Student: The target is the phosphocarrier protein HPr from Collinsella: MLEFSHVLLGPEGLHARPVTCICSEAHLWKSSITVTLGGLSVNATDLMGLMGLMAKCGDELIVTVNGPDEEACCEAMRSVFDF

The starting minibinder is: SLHLSKSFVIKLLLEMAKNGERTFINILEMSKKEGLSEKEAVKKIKSFLKKAIDTMAELVELAEANLGKEVKRVKKSLKKIAKKVMKKAKKAFN

A model of the two together, with the target as the first chain:
């Protein structure tokens, strides 16, 4: 199990473009990928769930990766979170 | 540059409809936990519906495909779900 955190830097927060990028990348991997804000956790493959976090600029997201390809998956997911 | 296949976008659109009700309910539950009024919670649900519709437009653009029928069907489903959840907000508030 691997984990990283990301603080949203963009003024628009977790809007349509980043959500789509996260979701599409998550579908490429065998690992389970969870995005958590506060007490709410969603699977990164769940586009509606990601949007439903309503994350805004300054919020800290915790990304948890667990699976057979978790090392490569975590590296790829970390690079997707550049917003 | 992000490119998505038509078949993958159809999958995502259908998943949006499938997972929509749980997501709208989560927004309502978060609104209650935060102490928001019914009016504020309903406003968040409407805003989220608009965000979901905008995201569908982004998906279609990335696929560069004719998905008008699929988008119309999912949009109708999400609007129906949002209306159902807003009715639950009326019963859940004081």
């Amino acid at each position: 199990m691997l984990e990283f955190s990301h603080v949203l830097l963009g003024p628009e927060g977790l809007h349509a473009r980043p959500v789509t990028c996260i979701c599409s990348e998550a579908h490429l991997w065998k690992s389970s990928i969870t995005v958590t804000l506060g007490g709410l956790s969603v699977n990164a493959t769940d586009l509606m769930g990601l949007m439903g976090l309503m994350a805004k600029c300054g919020d800290e997201l915790i990304v948890t990766v667990n699976g057979p390809d978790e090392e490569a998956c975590c590296e790829a997911m970390r690079s997707v979170f550049d917003f | 540059s992000l490119h998505l296949s038509k078949s993958f976008v159809i999958k995502l659109l259908l998943e949006m409809a499938k997972n929509g009700e749980r997501t709208f309910i989560n927004i309502l539950e978060m609104s209650k936990k935060e102490g928001l009024s019914e009016k504020e919670a309903v406003k968040k649900i409407k805003s989220f519906l608009k965000k979901a519709i905008d995201t569908m437009a982004e998906l279609v653009e990335l696929a560069e495909a004719n998905l008008g029928k699929e988008v119309k069907r999912v949009k109708k489903s999400l609007k129906k779900i949002a209306k159902k959840v807003m009715k639950k907000a009326k019963k859940a508030f004081n």

Tutor: Every structure and binding outcome here is computed rather than measured.

Student: What does Phe48→Leu + Leu59→Ile do? In the binder's second helix, Phe48 lies against target Met48, Met51, Gly52 and Met54, and Leu59 against Thr20.

Tutor: This variant is predicted to bind more tightly and becomes the best design so far. Leu48 keeps target Met48 and Met51, Ile59 keeps Thr20, and binder Ala52 now reaches Met51. Leucine may fit among the methionines better than a rigid ring, but the pair cannot show which replacement helps.

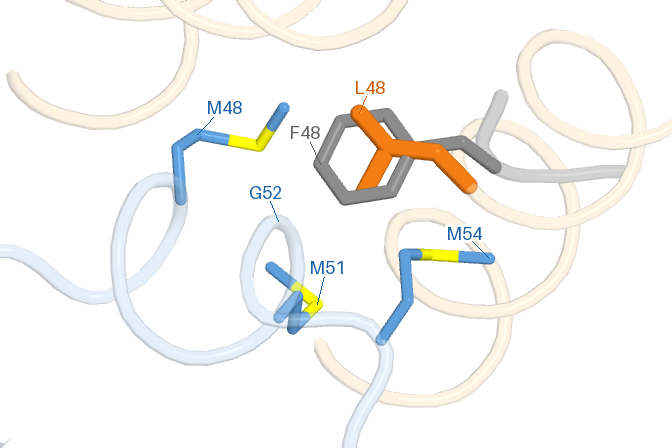
Binder Phe48→Leu beside target Met48, Met51, Gly52 and Met54, with the old side chain gray, the new one orange and the target's residues blue. Each close-up shows one of several predicted models, with close polar atoms joined by dashes; only those that persist from model to model count as bonds in the text.

Student: Building on that, what about Leu2→Phe + Glu58→Asn? Binder Leu2, in a loop, touches target Cys21, and Glu58, in the second helix, touches Ala16.

Tutor: Predicted binding is about the same, so neither is kept. Phe2 spreads over target Thr20, Cys21 and Ser24, while Asn58 only grazes Ala16, Arg17 and Thr20. A gain and a loss may cancel, or neither may matter much.

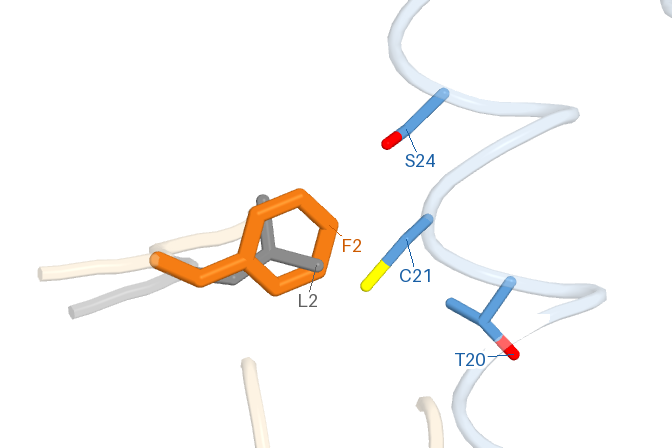
Binder Leu2→Phe with target Thr20, Cys21 and Ser24.

Student: And Asn19→Lys + Ala52→Asn? Asn19, in the binder's first helix, hydrogen-bonds to target Asp46, while Ala52, in the second, sits against Met48 and Met51.

Tutor: The pair is predicted to weaken binding greatly and is dropped. Lys19 forms a salt bridge with target Asp46 and touches Met48, but Asn52 loses Met51, and binder Ile27, Leu48 and Thr55 each lose a methionine contact. A larger, polar residue at 52 may disturb the nonpolar packing, though Lys19 could share the blame.

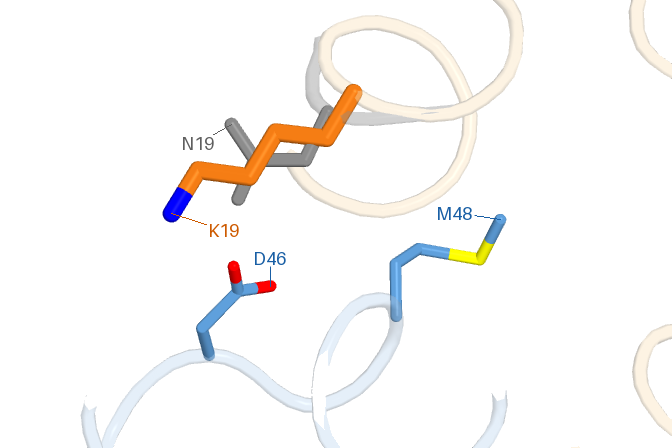
Binder Asn19→Lys with target Asp46 and Met48.

Student: What if that same alanine, against target Met48 and Met51, changes alone, as Ala52→Leu?

Tutor: The variant is predicted to bind much more weakly. Leu52 touches both methionines and some contacts appear elsewhere, but binder Leu48 loses target Met48, and Thr55 loses Met51. Since leucine is nonpolar, size is the likely trouble: it may push its neighbors off the target. Alanine stays.

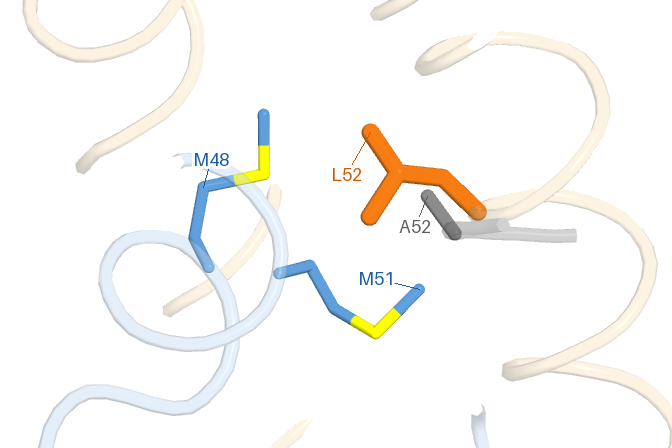
Binder Ala52→Leu with target Met48 and Met51.

Student: How does Lys51→Leu fare? This lysine in the binder's second helix only brushes target Leu14, Met51 and Met54.

Tutor: It is predicted to strengthen binding, and joins Leu48 and Ile59 in the best design so far. Leu51 rests on target His15, Ala16 and Met51. Elsewhere, binder Leu12 gains target Leu47, Ile27 gains Gly52, and Leu48 gains Met54. Leucine probably covers this largely nonpolar patch better than a flexible side chain whose charged tip prefers water.

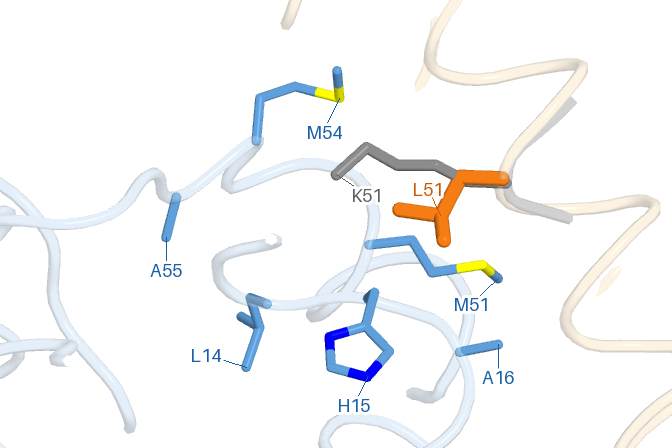
Binder Lys51→Leu with target Leu14, His15, Ala16, Met51, Met54 and Ala55.

Student: What about Leu78→Phe, in the binder's third helix? The leucine hardly reaches target Met48.

Tutor: The prediction is essentially unchanged, so Leu78 stays. The ring reaches target Met48, but binder Phe24 and Leu48 lose that residue, and Asn19 loses its hydrogen bond to Asp46. It seems to trade one contact for others.

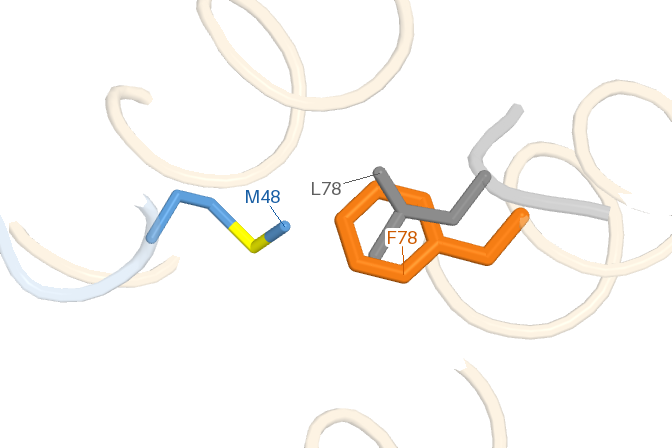
Binder Leu78→Phe with target Met48.

Student: And Phe8→Asp? That ring, in the binder's first helix, lies on target Ser24 and His27.

Tutor: This variant is far less likely to bind, by the model, and is discarded. Asp8 makes no lasting contact with the target. A short, charged side chain presumably cannot replace the broad surface that the ring lays against the target's helix.

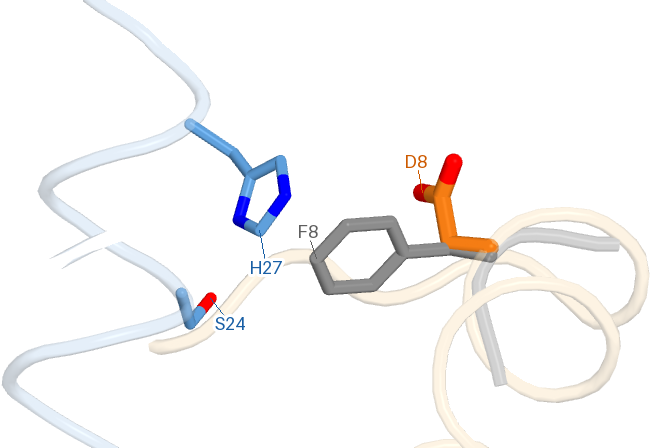
Binder Phe8→Asp with target Ser24 and His27.

Student: What happens with Leu2→Phe + Glu58→Val? Binder Leu2 touches target Cys21, and Glu58 now forms a salt bridge with Arg17.

Tutor: Predicted binding holds about level, and neither is adopted. Phe2 touches target Cys21, and Val58 rests on Ala16 with no salt bridge. That charge pair may be worth little, as is common where water competes for both partners.

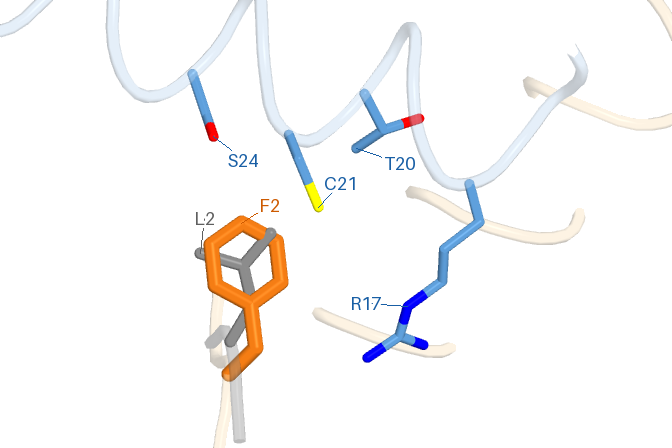
Binder Leu2→Phe with target Arg17, Thr20, Cys21 and Ser24.

Student: How about Gly20→Ser + Ala52→Phe? Gly20, in the binder's first helix, skims target Met48, and Ala52 contacts Met48 and Met51.

Tutor: Together they are predicted to weaken binding sharply, so both are dropped. Ser20 still only skims target Met48, and Phe52 touches both methionines. However, binder Phe24 and Leu48 lose Met48, and the Asn19 hydrogen bond goes. Crowding at 52 would fit the asparagine and leucine results, although serine's part is not separated.

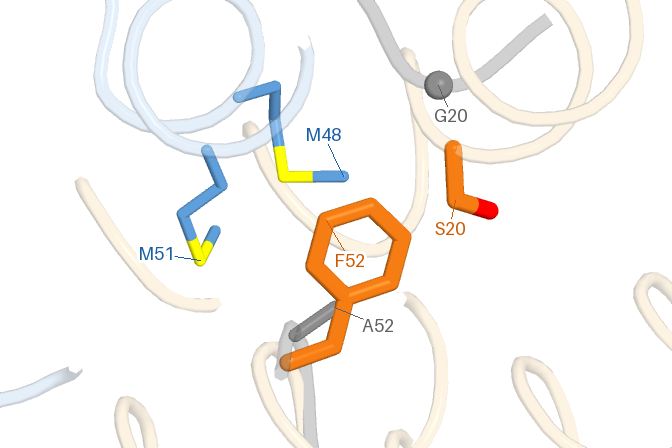
Binder Gly20→Ser + Ala52→Phe with target Met48 and Met51.

Student: And Glu15→Met + Glu58→Lys? Glu15, in the binder's first helix, grazes target His27 and Thr45, while Glu58 pairs with Arg17.

Tutor: There is no real change in predicted binding, and both glutamates stay. Met15 settles on target His27, while Lys58 only brushes Ala16 and Arg17. Even reversing the charge passes, which suggests the salt bridge is dispensable, unless Met15 compensates.

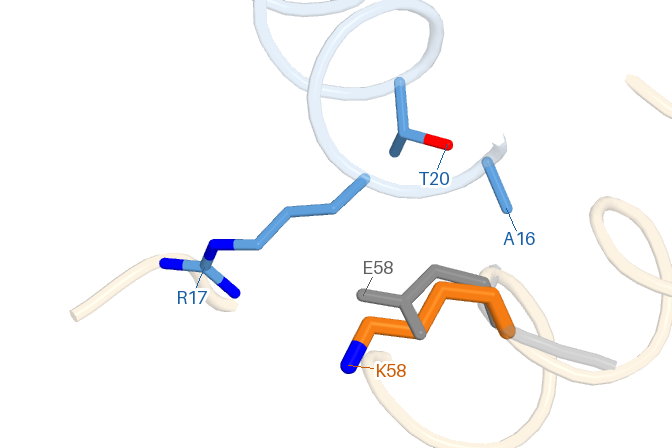
Binder Glu58→Lys with target Ala16, Arg17 and Thr20.

Student: What does Leu48→Phe + Glu58→Ser give? Binder Leu48 touches target Met48, Met51 and Met54, and Glu58 has its salt bridge to Arg17.

Tutor: This variant is predicted to bind far more weakly and is set aside. Phe48 touches target Met48, Met51 and Gly52, and Ser58 just grazes Ala16. Binder Phe24 loses Met48, and Ile27 loses Gly52. Since other replacements at 58 pass, the ring is the likelier cause.

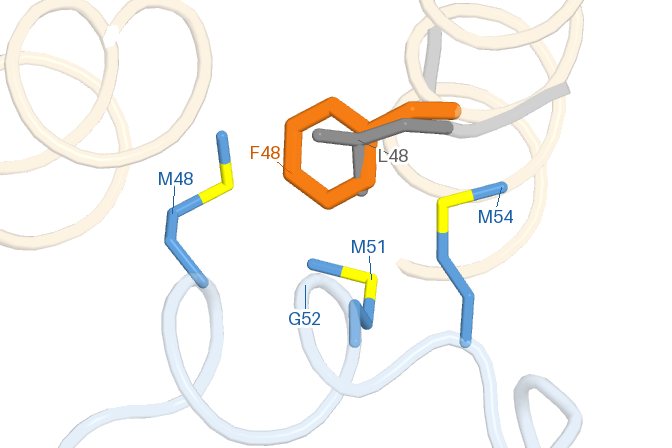
Binder Leu48→Phe with target Met48, Met51, Gly52 and Met54.

Student: What about Leu62→Lys + Leu78→Tyr? Binder Leu62, in the second helix, has only a glancing contact with target Thr20, as Leu78 does with Met48.

Tutor: The model gives about the same likelihood of binding, so both leucines remain. Lys62 has no stable target contact, and Tyr78 reaches Met48. Binder Glu58 gains target Ala16 and Thr20, but Asn19 loses its hydrogen bond and Ala52 loses Met51. Again, a ring at 78 seems only to redistribute contacts.

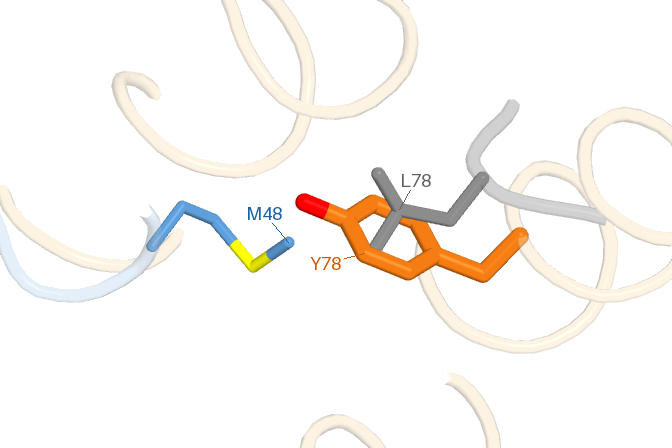
Binder Leu78→Tyr with target Met48.

Student: And Asn26→Gln, in the binder's first helix? The asparagine scarcely meets target Leu40.

Tutor: Predicted binding stays much as it is, and Asn26 is retained. The longer glutamine does rest on target Leu40, but a polar side chain against a leucine probably earns little.

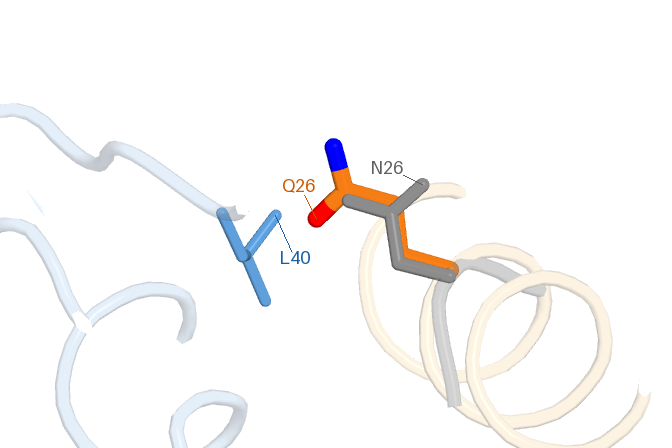
Binder Asn26→Gln with target Leu40.

Student: What does Ile59→Val do? Binder Ile59 now lies against target Thr20 and Leu47.

Tutor: It is predicted to bind about equally well and is not carried forward. Val59 keeps target Thr20 but loses Leu47, and binder Phe24 loses Met48. A slightly smaller nonpolar side chain apparently suffices here.

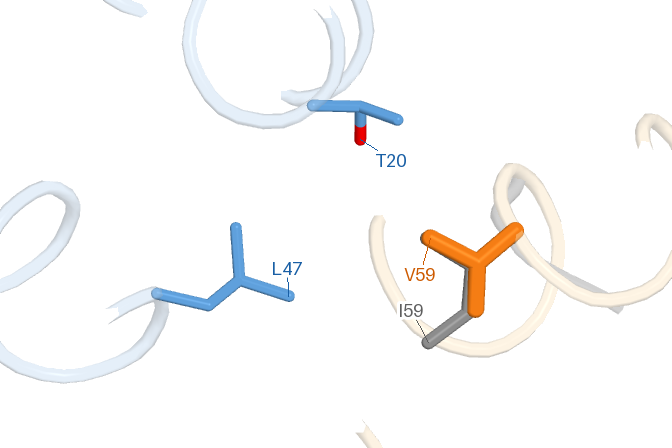
Binder Ile59→Val with target Thr20 and Leu47.

Student: How about restoring two starting residues, with Leu48→Phe + Ile59→Leu? Binder Leu48 sits on target Met48, Met51 and Met54, and Ile59 on Thr20 and Leu47.

Tutor: That is predicted to weaken binding, so the reversal is not kept. Phe48 touches those methionines and target Gly52, while Leu59 only brushes Thr20 and Leu47. Binder Asn19, Phe24 and Ile27 lose their links to Asp46, Met48 and Gly52, respectively. The ring may displace the first helix, though both replacements could contribute.

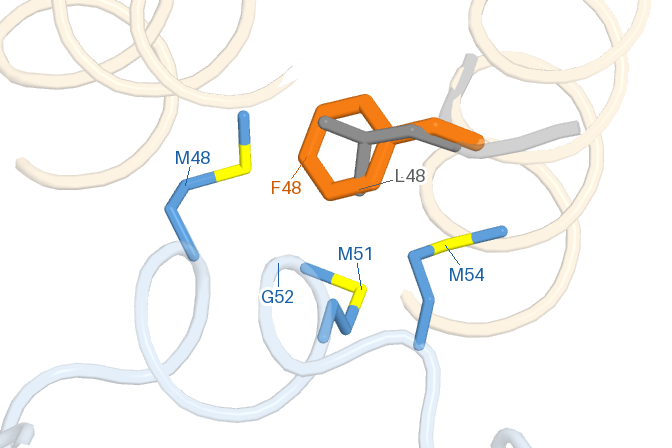
Binder Leu48→Phe against target Met48, Met51, Gly52 and Met54.

Student: And Leu48→Phe + Val74→Thr? Binder Leu48 has the same methionine partners, while Val74, in the third helix, has no lasting target contact.

Tutor: The variant is much less likely to bind, by the model, and is dropped. Thr74 also stays off the target. Phe48 again adds target Gly52 to the methionines, and the same first-helix contacts vanish. That points toward the ring, without clearing threonine.

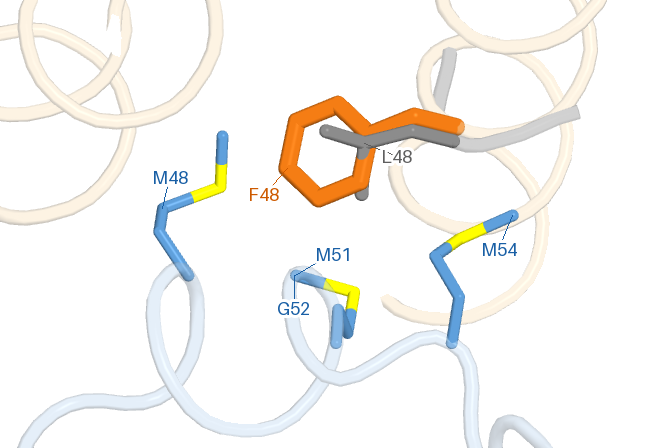
Binder Leu48→Phe near target Met48, Met51, Gly52 and Met54.

Student: What does Leu48→Phe do alone, taking the binder's leucine off target Met48, Met51 and Met54?

Tutor: It is predicted to bind much more weakly, so Leu48 stays. The ring touches those methionines and target Gly52, yet binder Asn19, Phe24 and Ile27 lose the same contacts. Phenylalanine thus suffices for the loss, probably by crowding its neighbors. The contacts do not explain why the drop is milder alongside Leu59.

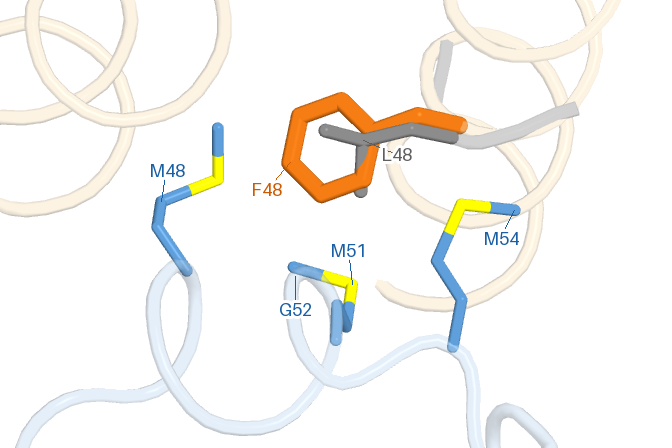
Binder Leu48→Phe among target Met48, Met51, Gly52 and Met54.

Student: What about Thr55→Ile? This threonine in the binder's second helix contacts target Ala16, Leu47 and Met51.

Tutor: Binding is predicted to weaken greatly, and threonine is kept. Ile55 holds those partners and adds target Val19, but binder Ile27 loses Gly52, Leu48 loses Met54, and Ala52 loses Met48. The extra bulk may prop the helix away from the target, though losing the hydroxyl could also matter.

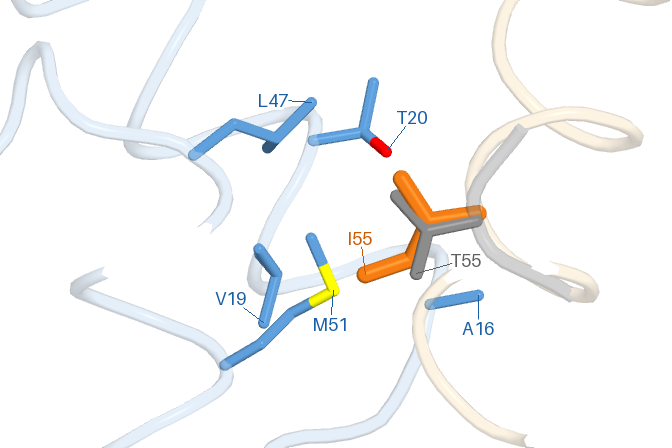
Binder Thr55→Ile with target Ala16, Val19, Thr20, Leu47 and Met51.

Student: And Phe8→Leu + Leu51→Met? Binder Phe8 covers target Ser24 and His27, and Leu51 touches His15, Ala16 and Met51.

Tutor: This variant is predicted to bind more weakly and is not kept. Leu8 retains both partners, but the binder's new methionine touches only target Met51, and binder Leu48 loses Met54. Branched leucine may fill the site at 51 better, though the smaller side chain at 8 could also be responsible.

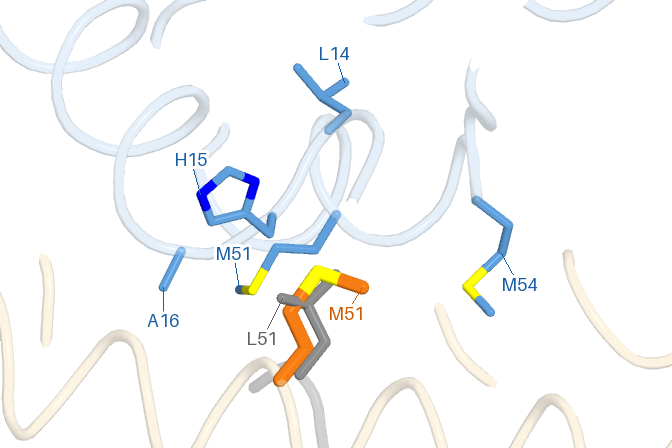
Binder Leu51→Met with target Leu14, His15, Ala16, Met51 and Met54.

Student: Which design comes out best overall?

Tutor: The one with Phe48→Leu + Lys51→Leu + Leu59→Ile. It is predicted to bind far more tightly than the start, with a confidently modelled interface.

Its sequence is: SLHLSKSFVIKLLLEMAKNGERTFINILEMSKKEGLSEKEAVKKIKSLLKLAIDTMAEIVELAEANLGKEVKRVKKSLKKIAKKVMKKAKKAFN

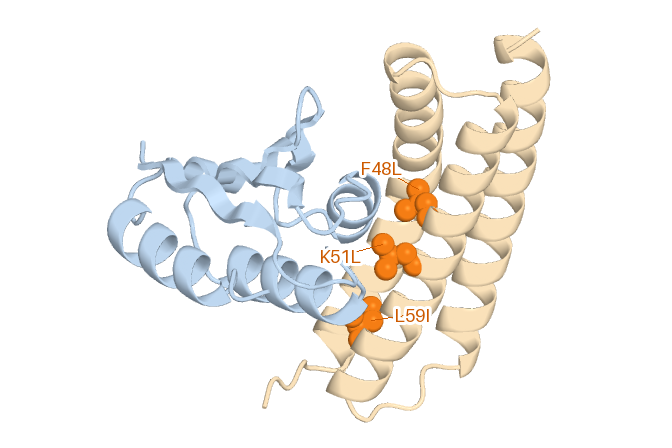
The whole final complex, with the target pale blue, the binder pale orange and the side chains that differ from the start as orange spheres.

Student: So what does this target want from a binder?

Tutor: The predictions favor closely fitted, mostly nonpolar side chains over target Leu47, Met48, Met51 and Met54. On the binder's second helix, that means leucine at 48, leucine at 51 reaching His15 and Ala16, a small alanine at 52, threonine at 55, and isoleucine or valine at 59 against Thr20.

On the first helix, they favor keeping Phe8 over target Ser24 and His27. Binder Leu12, Met16, Thr23, Phe24 and Ile27 complete the packing, though none is varied here. Asn19's hydrogen bond to target Asp46 and Glu58's salt bridge to Arg17 can each go with little predicted cost, and added contacts at binder positions 2, 15, 26 and 78 bring no evident gain.

The predictions argue against aspartate at 8, lysine at 51, phenylalanine at 48, and extra bulk at 52 or 55. At the center of this interface, a larger side chain can touch more of the target itself while costing its neighbors their contacts.